Editing a minibinder against a Maribacter DUF2141 domain

The binder covers a surface made mostly of loops on a DUF2141 domain-containing protein from Maribacter. Tryptophan, isoleucine and methionine side chains make much of this surface hydrophobic, and polar and basic residues lie alongside them.

Target sequence: MNNIFFALFIFFVCFVNAQEQHLSAQINGINSNEGKILYTIFSGKEGFPNDVDKAIKSGKILIENGGASIEIDLPKGEYAIMVFHDEDDNDELKTNWIGMPKEGVGNSNNHKGIPSYKKSVFKLIEDKSIVIELWYM

The starting binder, a three-helix protein of 69 residues: SIYEKYFEKFKEIQEKHFLGDNQNIDEDEFMKEIEEVKAEIIAETDFSEEEIREIYKEAYMEVRDKLDN

Backbone model:
């Protein structure tokens, strides 16, 4: 009497976790609903703070009721974010004669002063919420 | 040289405000100090606005290198 053993092919599907984490960055201190918030995300110092061709992501966010947020899924890693309020909606940051911003700006660690990747970088190792405070001159 | 004099004046202001371990830069005070140097350059030299900007920029690049090292 032959017993039929169907070899149960246990497809051991190792679920390789796609290790994307959700980053929520709330933009505070927006002084008006005019224009848009522009952001640029860097995964290294090359091109920081303003070379969008070296950034991993850039985008534009509508301002609603004085608020805006960046909502994005990214792999685990280190990132730095620059944000500015393009108040006149021309996709450009206004500056004075020395190149200092005349519109609201911010970064992922709320470092004030001249831009520094080292001082703006944070680790994304799990879902994360951060606050970026805009600063107007 | 007179160029070096004003390069050092801009650099001192930039170092004072940017190399501290302080996240609260007083931008009004910084700009006031920078504008005072610019006014002195205008009163005492024939440097153009563009040349004044270039002096500032060269000092800034040196200070920026210190911040990232």
């Amino acid at each position: 009497m032959n017993n039929i053993f169907f070899a149960l092919f246990i497809f051991f599907v190792c679920f390789v976790n796609a290790q994307e984490q959700h980053l929520s960055a709330q933009i505070n201190g927006i002084n008006s609903n005019e224009g848009k918030i522009l952001y640029t995300i860097f995964s290294g110092k090359e091109g920081f703070p303003n070379d969008v061709d070296k950034a991993i992501k850039s985008g534009k966010i509508l301002i609603e009721n004085g608020g805006a947020s960046i909502e994005i899924d990214l792999p685990k890693g280190e990132y730095a974010i620059m944000v500015f309020h393009d108040e006149d909606d021309n996709d450009e940051l206004k500056t004075n004669w020395i190149g200092m911003p005349k519109e609201g700006v911010g970064n992922s660690n709320n470092h004030k002063g001249i831009p520094s990747y080292k001082k703006s970088v944070f680790k994304l190792i799990e879902d994360k919420s951060i606050v970026i405070e805009l600063w107007y001159m | 040289s007179i160029y070096e004099k004003y390069f050092e004046k801009f650099k001192e202001i930039q170092e004072k405000h940017f190399l501290g371990d302080n996240q609260n830069i007083d931008e009004d005070e910084f700009m006031k100090e920078i504008e005072e140097v610019k006014a002195e350059i205008i009163a005492e030299t024939d440097f153009s606005e563009e040349e004044i900007r270039e002096i500032y920029k060269e000092a800034y690049m040196e200070v920026r290198d210190k911040l990232d090292n």

All structures and outcomes here are computed, not measured, with each effect reflecting how a predicted interface is rated.

At the start, binder helices 2 and 3 surround target W97 and I98. Binder F18, Y60 and L67 meet target I114, binder E27 lies against target W135 and M137, and binder D68 hydrogen bonds to target S116. Edits always refer to the binder, and each design is compared with its parent, the best design so far.

What does F18W+Y60I+D68T do to the starting binder?

Result: The design ranks far worse. In the parent, the two aromatic rings touch target I114 and the aspartate bonds to target S116. The edited binder cannot be placed reliably, so its contacts are unknown and no single edit can be blamed.

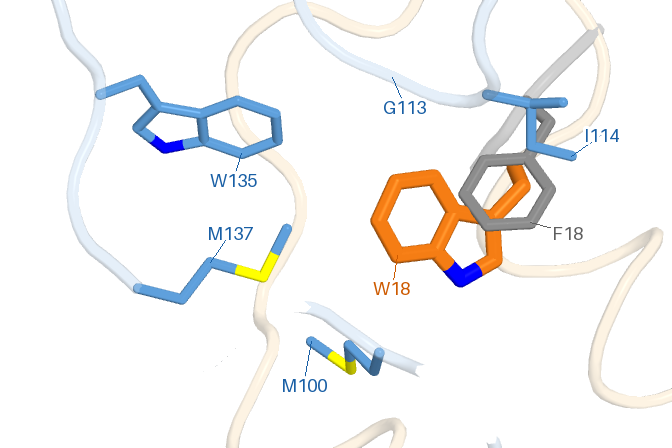
F18W near target G113, I114 and W135, with the old side chain in gray, the new one in orange and target residues in blue. Throughout, dashed lines are the polar contacts of just the one model drawn; the discussion ignores those that don't recur across predictions.

How does F7A+N22D+S48T fare?

Result: Predicted affinity rises, and this design becomes the parent. Binder loop residue N22 has no steady partner, whereas D22 hydrogen bonds to target H111. Binder I25 also gains contact with target K112, and binder R64 with target I114, although binder R53 loses its bond to the target W97 backbone. Positions 7 and 48 stay off the interface, making D22 a plausible but unproven contributor.

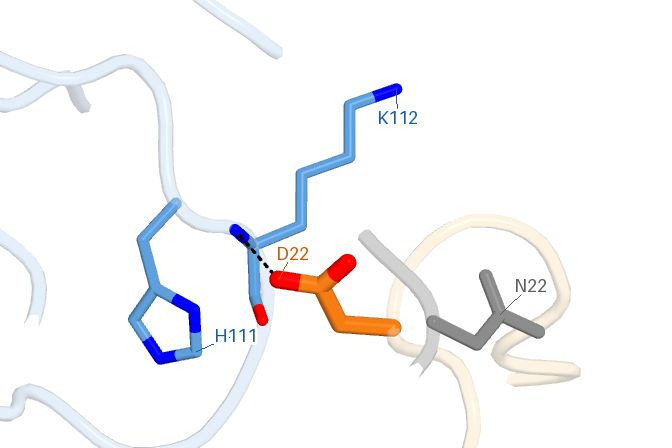
N22D beside target H111 and K112.

What happens with E27F alone?

Result: The edit is computed to be favorable and is carried forward. In helix 2, the glutamate lies against target M100, W135 and M137. The phenylalanine keeps W135 and M137 and reaches target G113 in place of M100. This greasy patch probably suits a nonpolar ring better than a charge that must shed water.

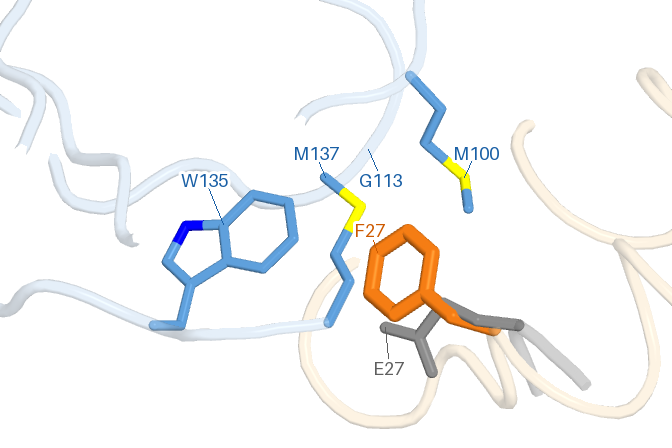
E27F among target M100, G113, W135 and M137.

How does Q23D+F27T+I34V compare?

Result: It ranks about the same, and the parent stays. Binder position 23 loses its hydrogen bond to the target N110 backbone. T27 still touches target W135 and M137, V34 still meets target W97, and binder I25 picks up target W135. In this combination, position 27 does not seem to need a ring.

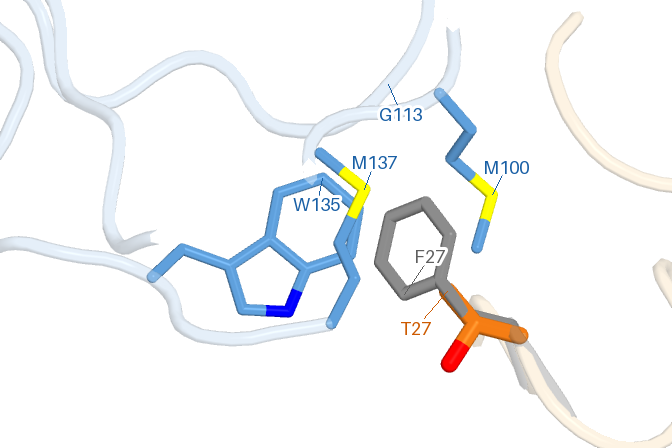
F27T with target G113, W135 and M137.

What follows from D68Y, at the end of helix 3?

Result: The edit is predicted to destabilize the complex and is dropped. The aspartate hydrogen bonds to target S116 and the backbone of target Y117 and K118. Tyrosine trades these for a bond to the target P115 backbone. Y117 and K118 begin a helix, where exposed backbone NH groups welcome a negative charge, so the loss probably reflects removal of a helix cap.

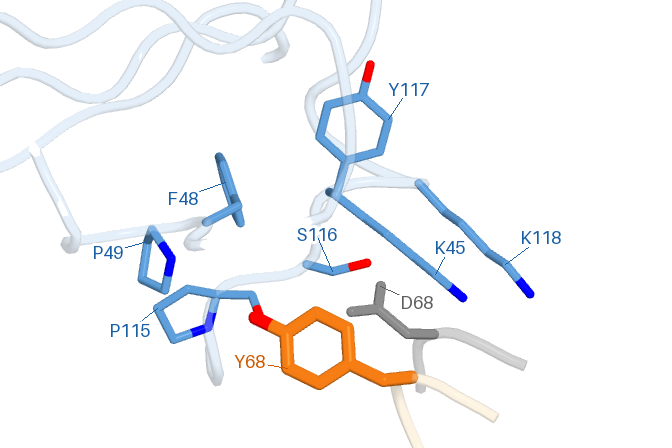
D68Y beside target P115, S116, Y117 and K118.

What is the effect of M31W+K38F+Y56F?

Result: Predicted affinity falls. W31 keeps the methionine's contacts with target I98 and M100 and adds target N96 and M137. F38 stays on target W97, and F56 adds target M100. However, binder F30 leaves target I98, and binder E35 loses its hydrogen bond to target W97. The new rings may disturb their neighbors, though their separate effects are unknown.

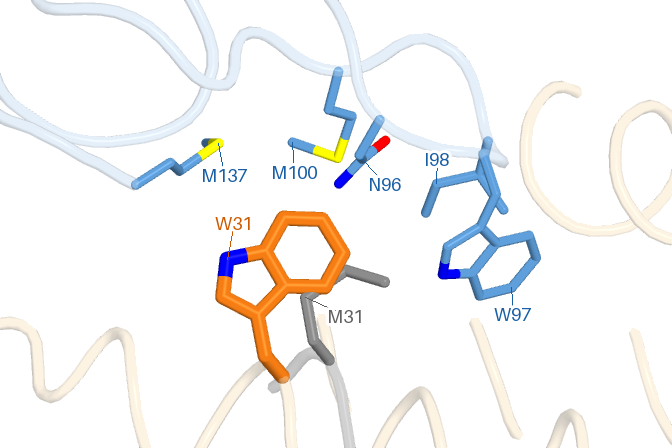
M31W near target N96, I98, M100 and M137.

Does Y56F+Y60T+D65E change the ranking?

Result: The edits are predicted to be tolerated, with no clear change, and are not kept. F56 holds the tyrosine's contact with target I98, T60 stays on target I114, and position 65 remains without a steady partner. Binder R64 gains a bond to the target P115 backbone. The hydroxyl at 56 and the ring at 60 appear dispensable here.

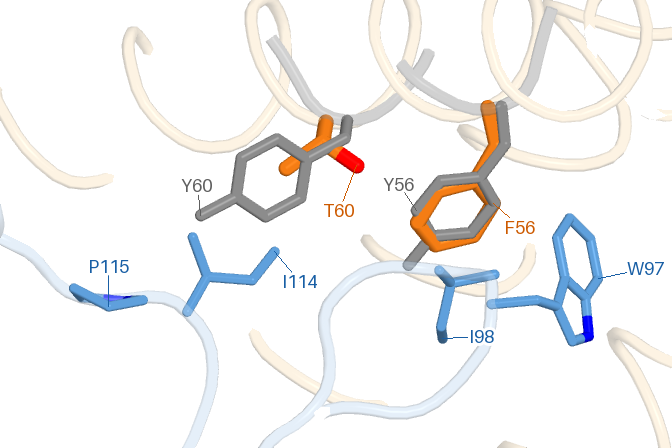
Y56F and Y60T with target W97, I98, I114 and P115.

Where does D22N+Y60H+R64Q land?

Result: It ranks roughly level with the parent, which is retained. Returning to N22 removes contacts with target H111 and K112. Positions 60 and 64 still touch target I114, and Q64 adds a bond to the target P115 backbone. Either the changes offset one another or D22 matters less than its contacts suggest.

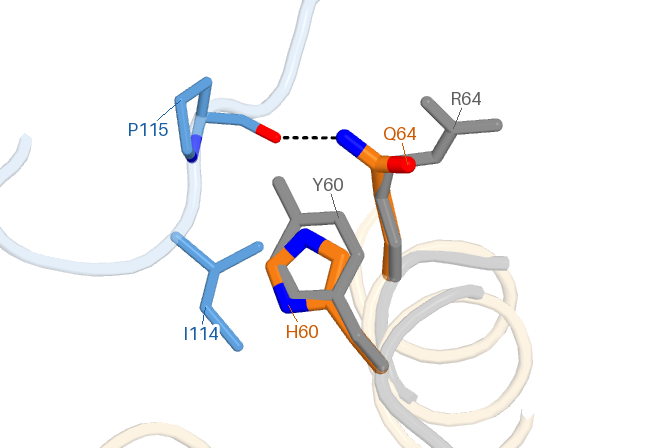
R64Q and Y60H beside target I114 and P115.

What comes of F27Y+R64F+N69Y?

Result: The combination is computed to be unfavorable. Y27 bonds to the target G113 backbone but gives up target W135. F64 stays on target I114, and position 69 still only grazes the target. Burying a hydroxyl at 27 may cost more than its bond repays, but the other edits could also be responsible.

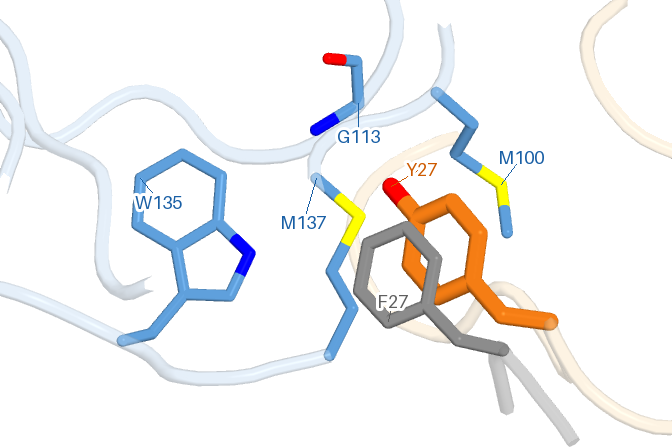
F27Y among target M100, G113, W135 and M137.

How does the complex respond to F18W+I34Y+R64W?

Result: These edits are predicted to be severely damaging. In the parent, positions 18 and 64 rest on target I114, and position 34 on target W97. No dependable arrangement emerges for the new complex. Every replacement is bulky, so crowding is a possible cause.

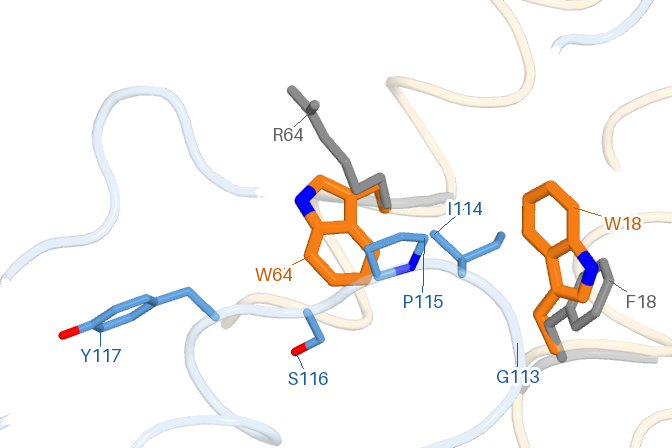
R64W and F18W laid onto the parent's pose, near target G113, I114 and P115.

What does E54Q+E58D+Y60E do in helix 3?

Result: The design ranks better and becomes the parent. Positions 54 and 58 have no steady target contact before or after. E60 touches target I114 as the tyrosine does, and binder L67 gains target K119. These contacts do not readily explain the gain, although a glutamate may suit the lysine-rich target segment around I114.

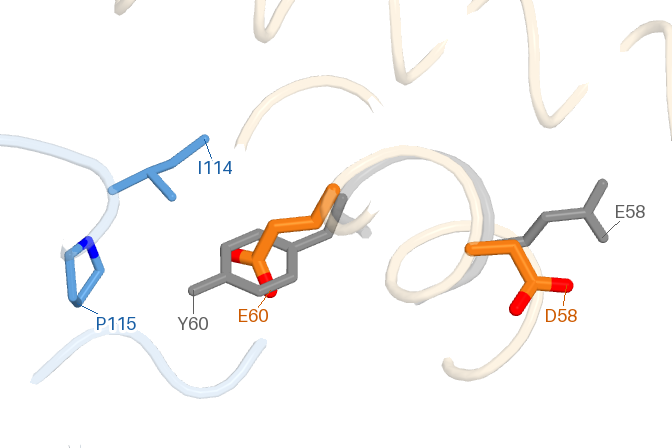
Y60E and E58D, shown with target I114 and P115.

How does D22P+R64K+D68E compare with this parent?

Result: Predicted affinity falls sharply. P22 loses the bond to target H111, and K64 the bond to the target P115 backbone. E68 keeps target S116 and bonds to target K118 through its own backbone, but lacks the aspartate's hold on the backbone of target Y117 and K118. Conserving charge at 64 and 68 does not conserve the bonding pattern here.

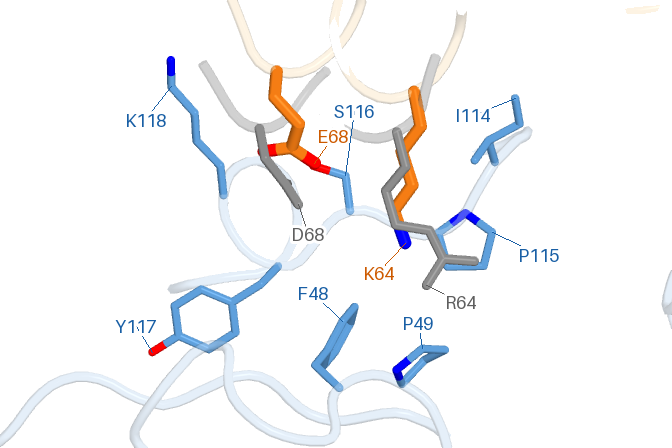
D68E and R64K beside the target segment from I114 to K118.

What happens with K57R+E60D+V63L?

Result: The design is computed to be strongly unfavorable. R57 loses the lysine's hydrogen bond to the target I98 backbone. The shorter D60 hardly reaches target I114, while position 63 stays against it. Binder D68 also loses its bond to the target K118 backbone, suggesting that small changes in length can shift the fit along helix 3.

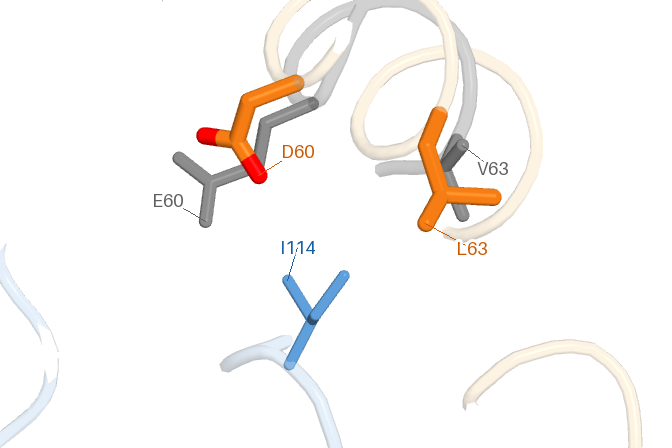
V63L and E60D next to target I114.

And what does V63L do by itself?

Result: It ranks worse. Valine and leucine both touch target I114, but with leucine binder L67 loses target K119. The longer side chain may nudge the helix away. The drop is smaller than in the preceding design, which implies that K57R, E60D or both add a cost there.

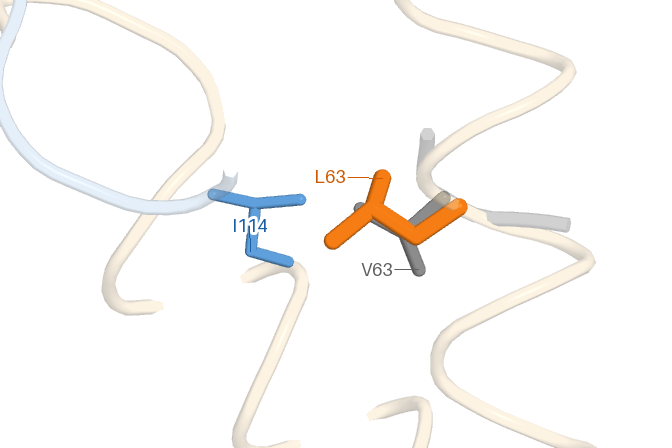
V63L next to target I114.

How does Y56W+K57T+E60Y fare?

Result: The edits are predicted to destabilize the complex. W56 adds contact with target W97 and a bond to the target I98 backbone, while T57 loses the lysine's bond to that backbone. Position 60 stays on target I114, but binder R53 leaves target W97. Losing K57, restoring Y60 or fitting in the larger ring could each contribute.

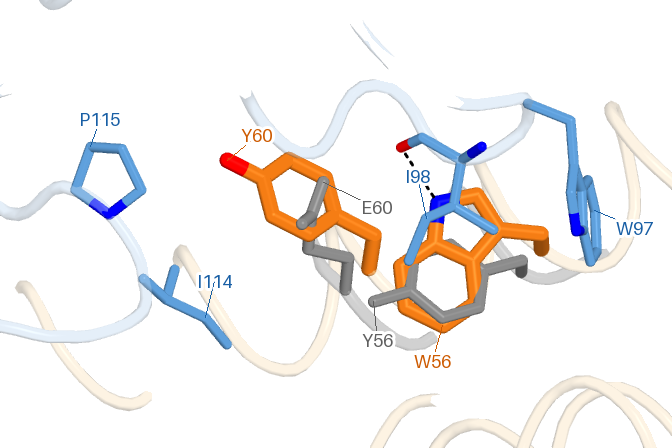
Y56W and E60Y with target W97, I98, I114 and P115.

What is the outcome of D22Q+K38Y+D68N?

Result: A large fall in predicted affinity follows. Q22 preserves the bond to target H111, and Y38 the contact with target W97. N68 still bonds to target S116 but no longer to the backbone of target Y117 and K118. A neutral amide is probably a poorer helix cap than a carboxylate, though this edit is not tested alone.

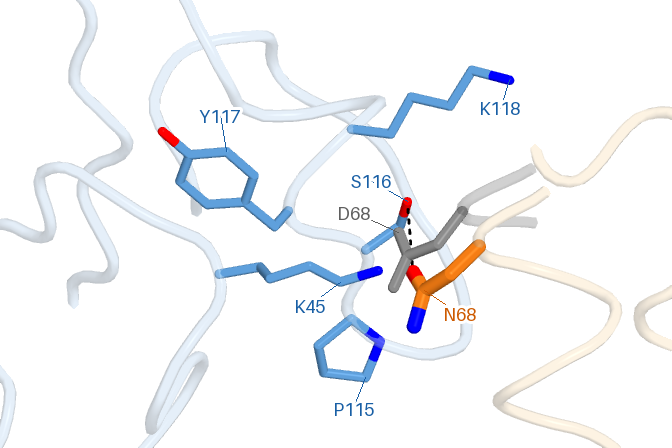
D68N near target S116, Y117 and K118.

What does F30L+Y56L+D68Y do?

Result: The design ranks far worse. It removes rings that rest on target I98, along with the aspartate that bonds to target S116, Y117 and K118. Its placement is too uncertain to read new contacts. D68Y is unfavorable alone in an earlier parent, and the leucines may add to that cost.

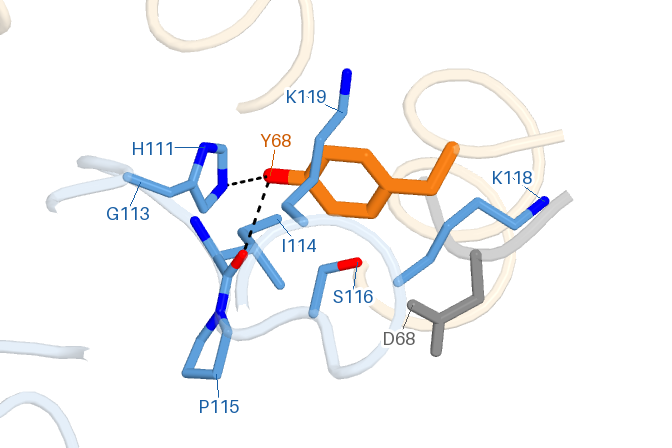
D68Y with target I114, P115, S116 and K118.

The best design overall carries F7A+N22D+E27F+S48T+E54Q+E58D+Y60E. It ranks far better than the start, and its interface is predicted with confidence.

Final sequence: SIYEKYAEKFKEIQEKHFLGDDQNIDFDEFMKEIEEVKAEIIAETDFTEEEIRQIYKDAEMEVRDKLDN

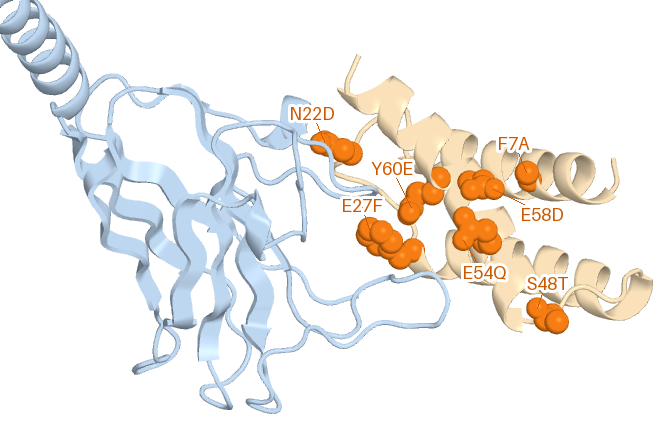
The final complex, with the target in pale blue, the binder in pale orange and side chains that differ from the start as orange spheres.

On this target, the predictions favor close-fitting cover for the hydrophobic loop residues. Against target W135 and M137, binder position 27 does better with phenylalanine than glutamate, and threonine is tolerated in one combination. Binder F30, M31, I34 and Y56 supply nonpolar surface around target W97, I98 and M100. Binder F18, V63 and L67 enclose target I114, with valine preferred to leucine at 63. Nearby position 60 is more permissive and holds glutamate in the best design.

Among polar contacts, the predictions most consistently favor aspartate at binder position 68, facing target S116 and the helix that follows it. Every design that replaces it ranks worse, even with glutamate or asparagine, although only tyrosine is tested alone. The bonds from binder D22, K57 and R64 to target H111, I98 and P115, respectively, have less certain value. The predictions argue against giving up the aspartate cap and against adding bulk to positions already in contact: each design with a new tryptophan ranks lower, though always alongside other edits.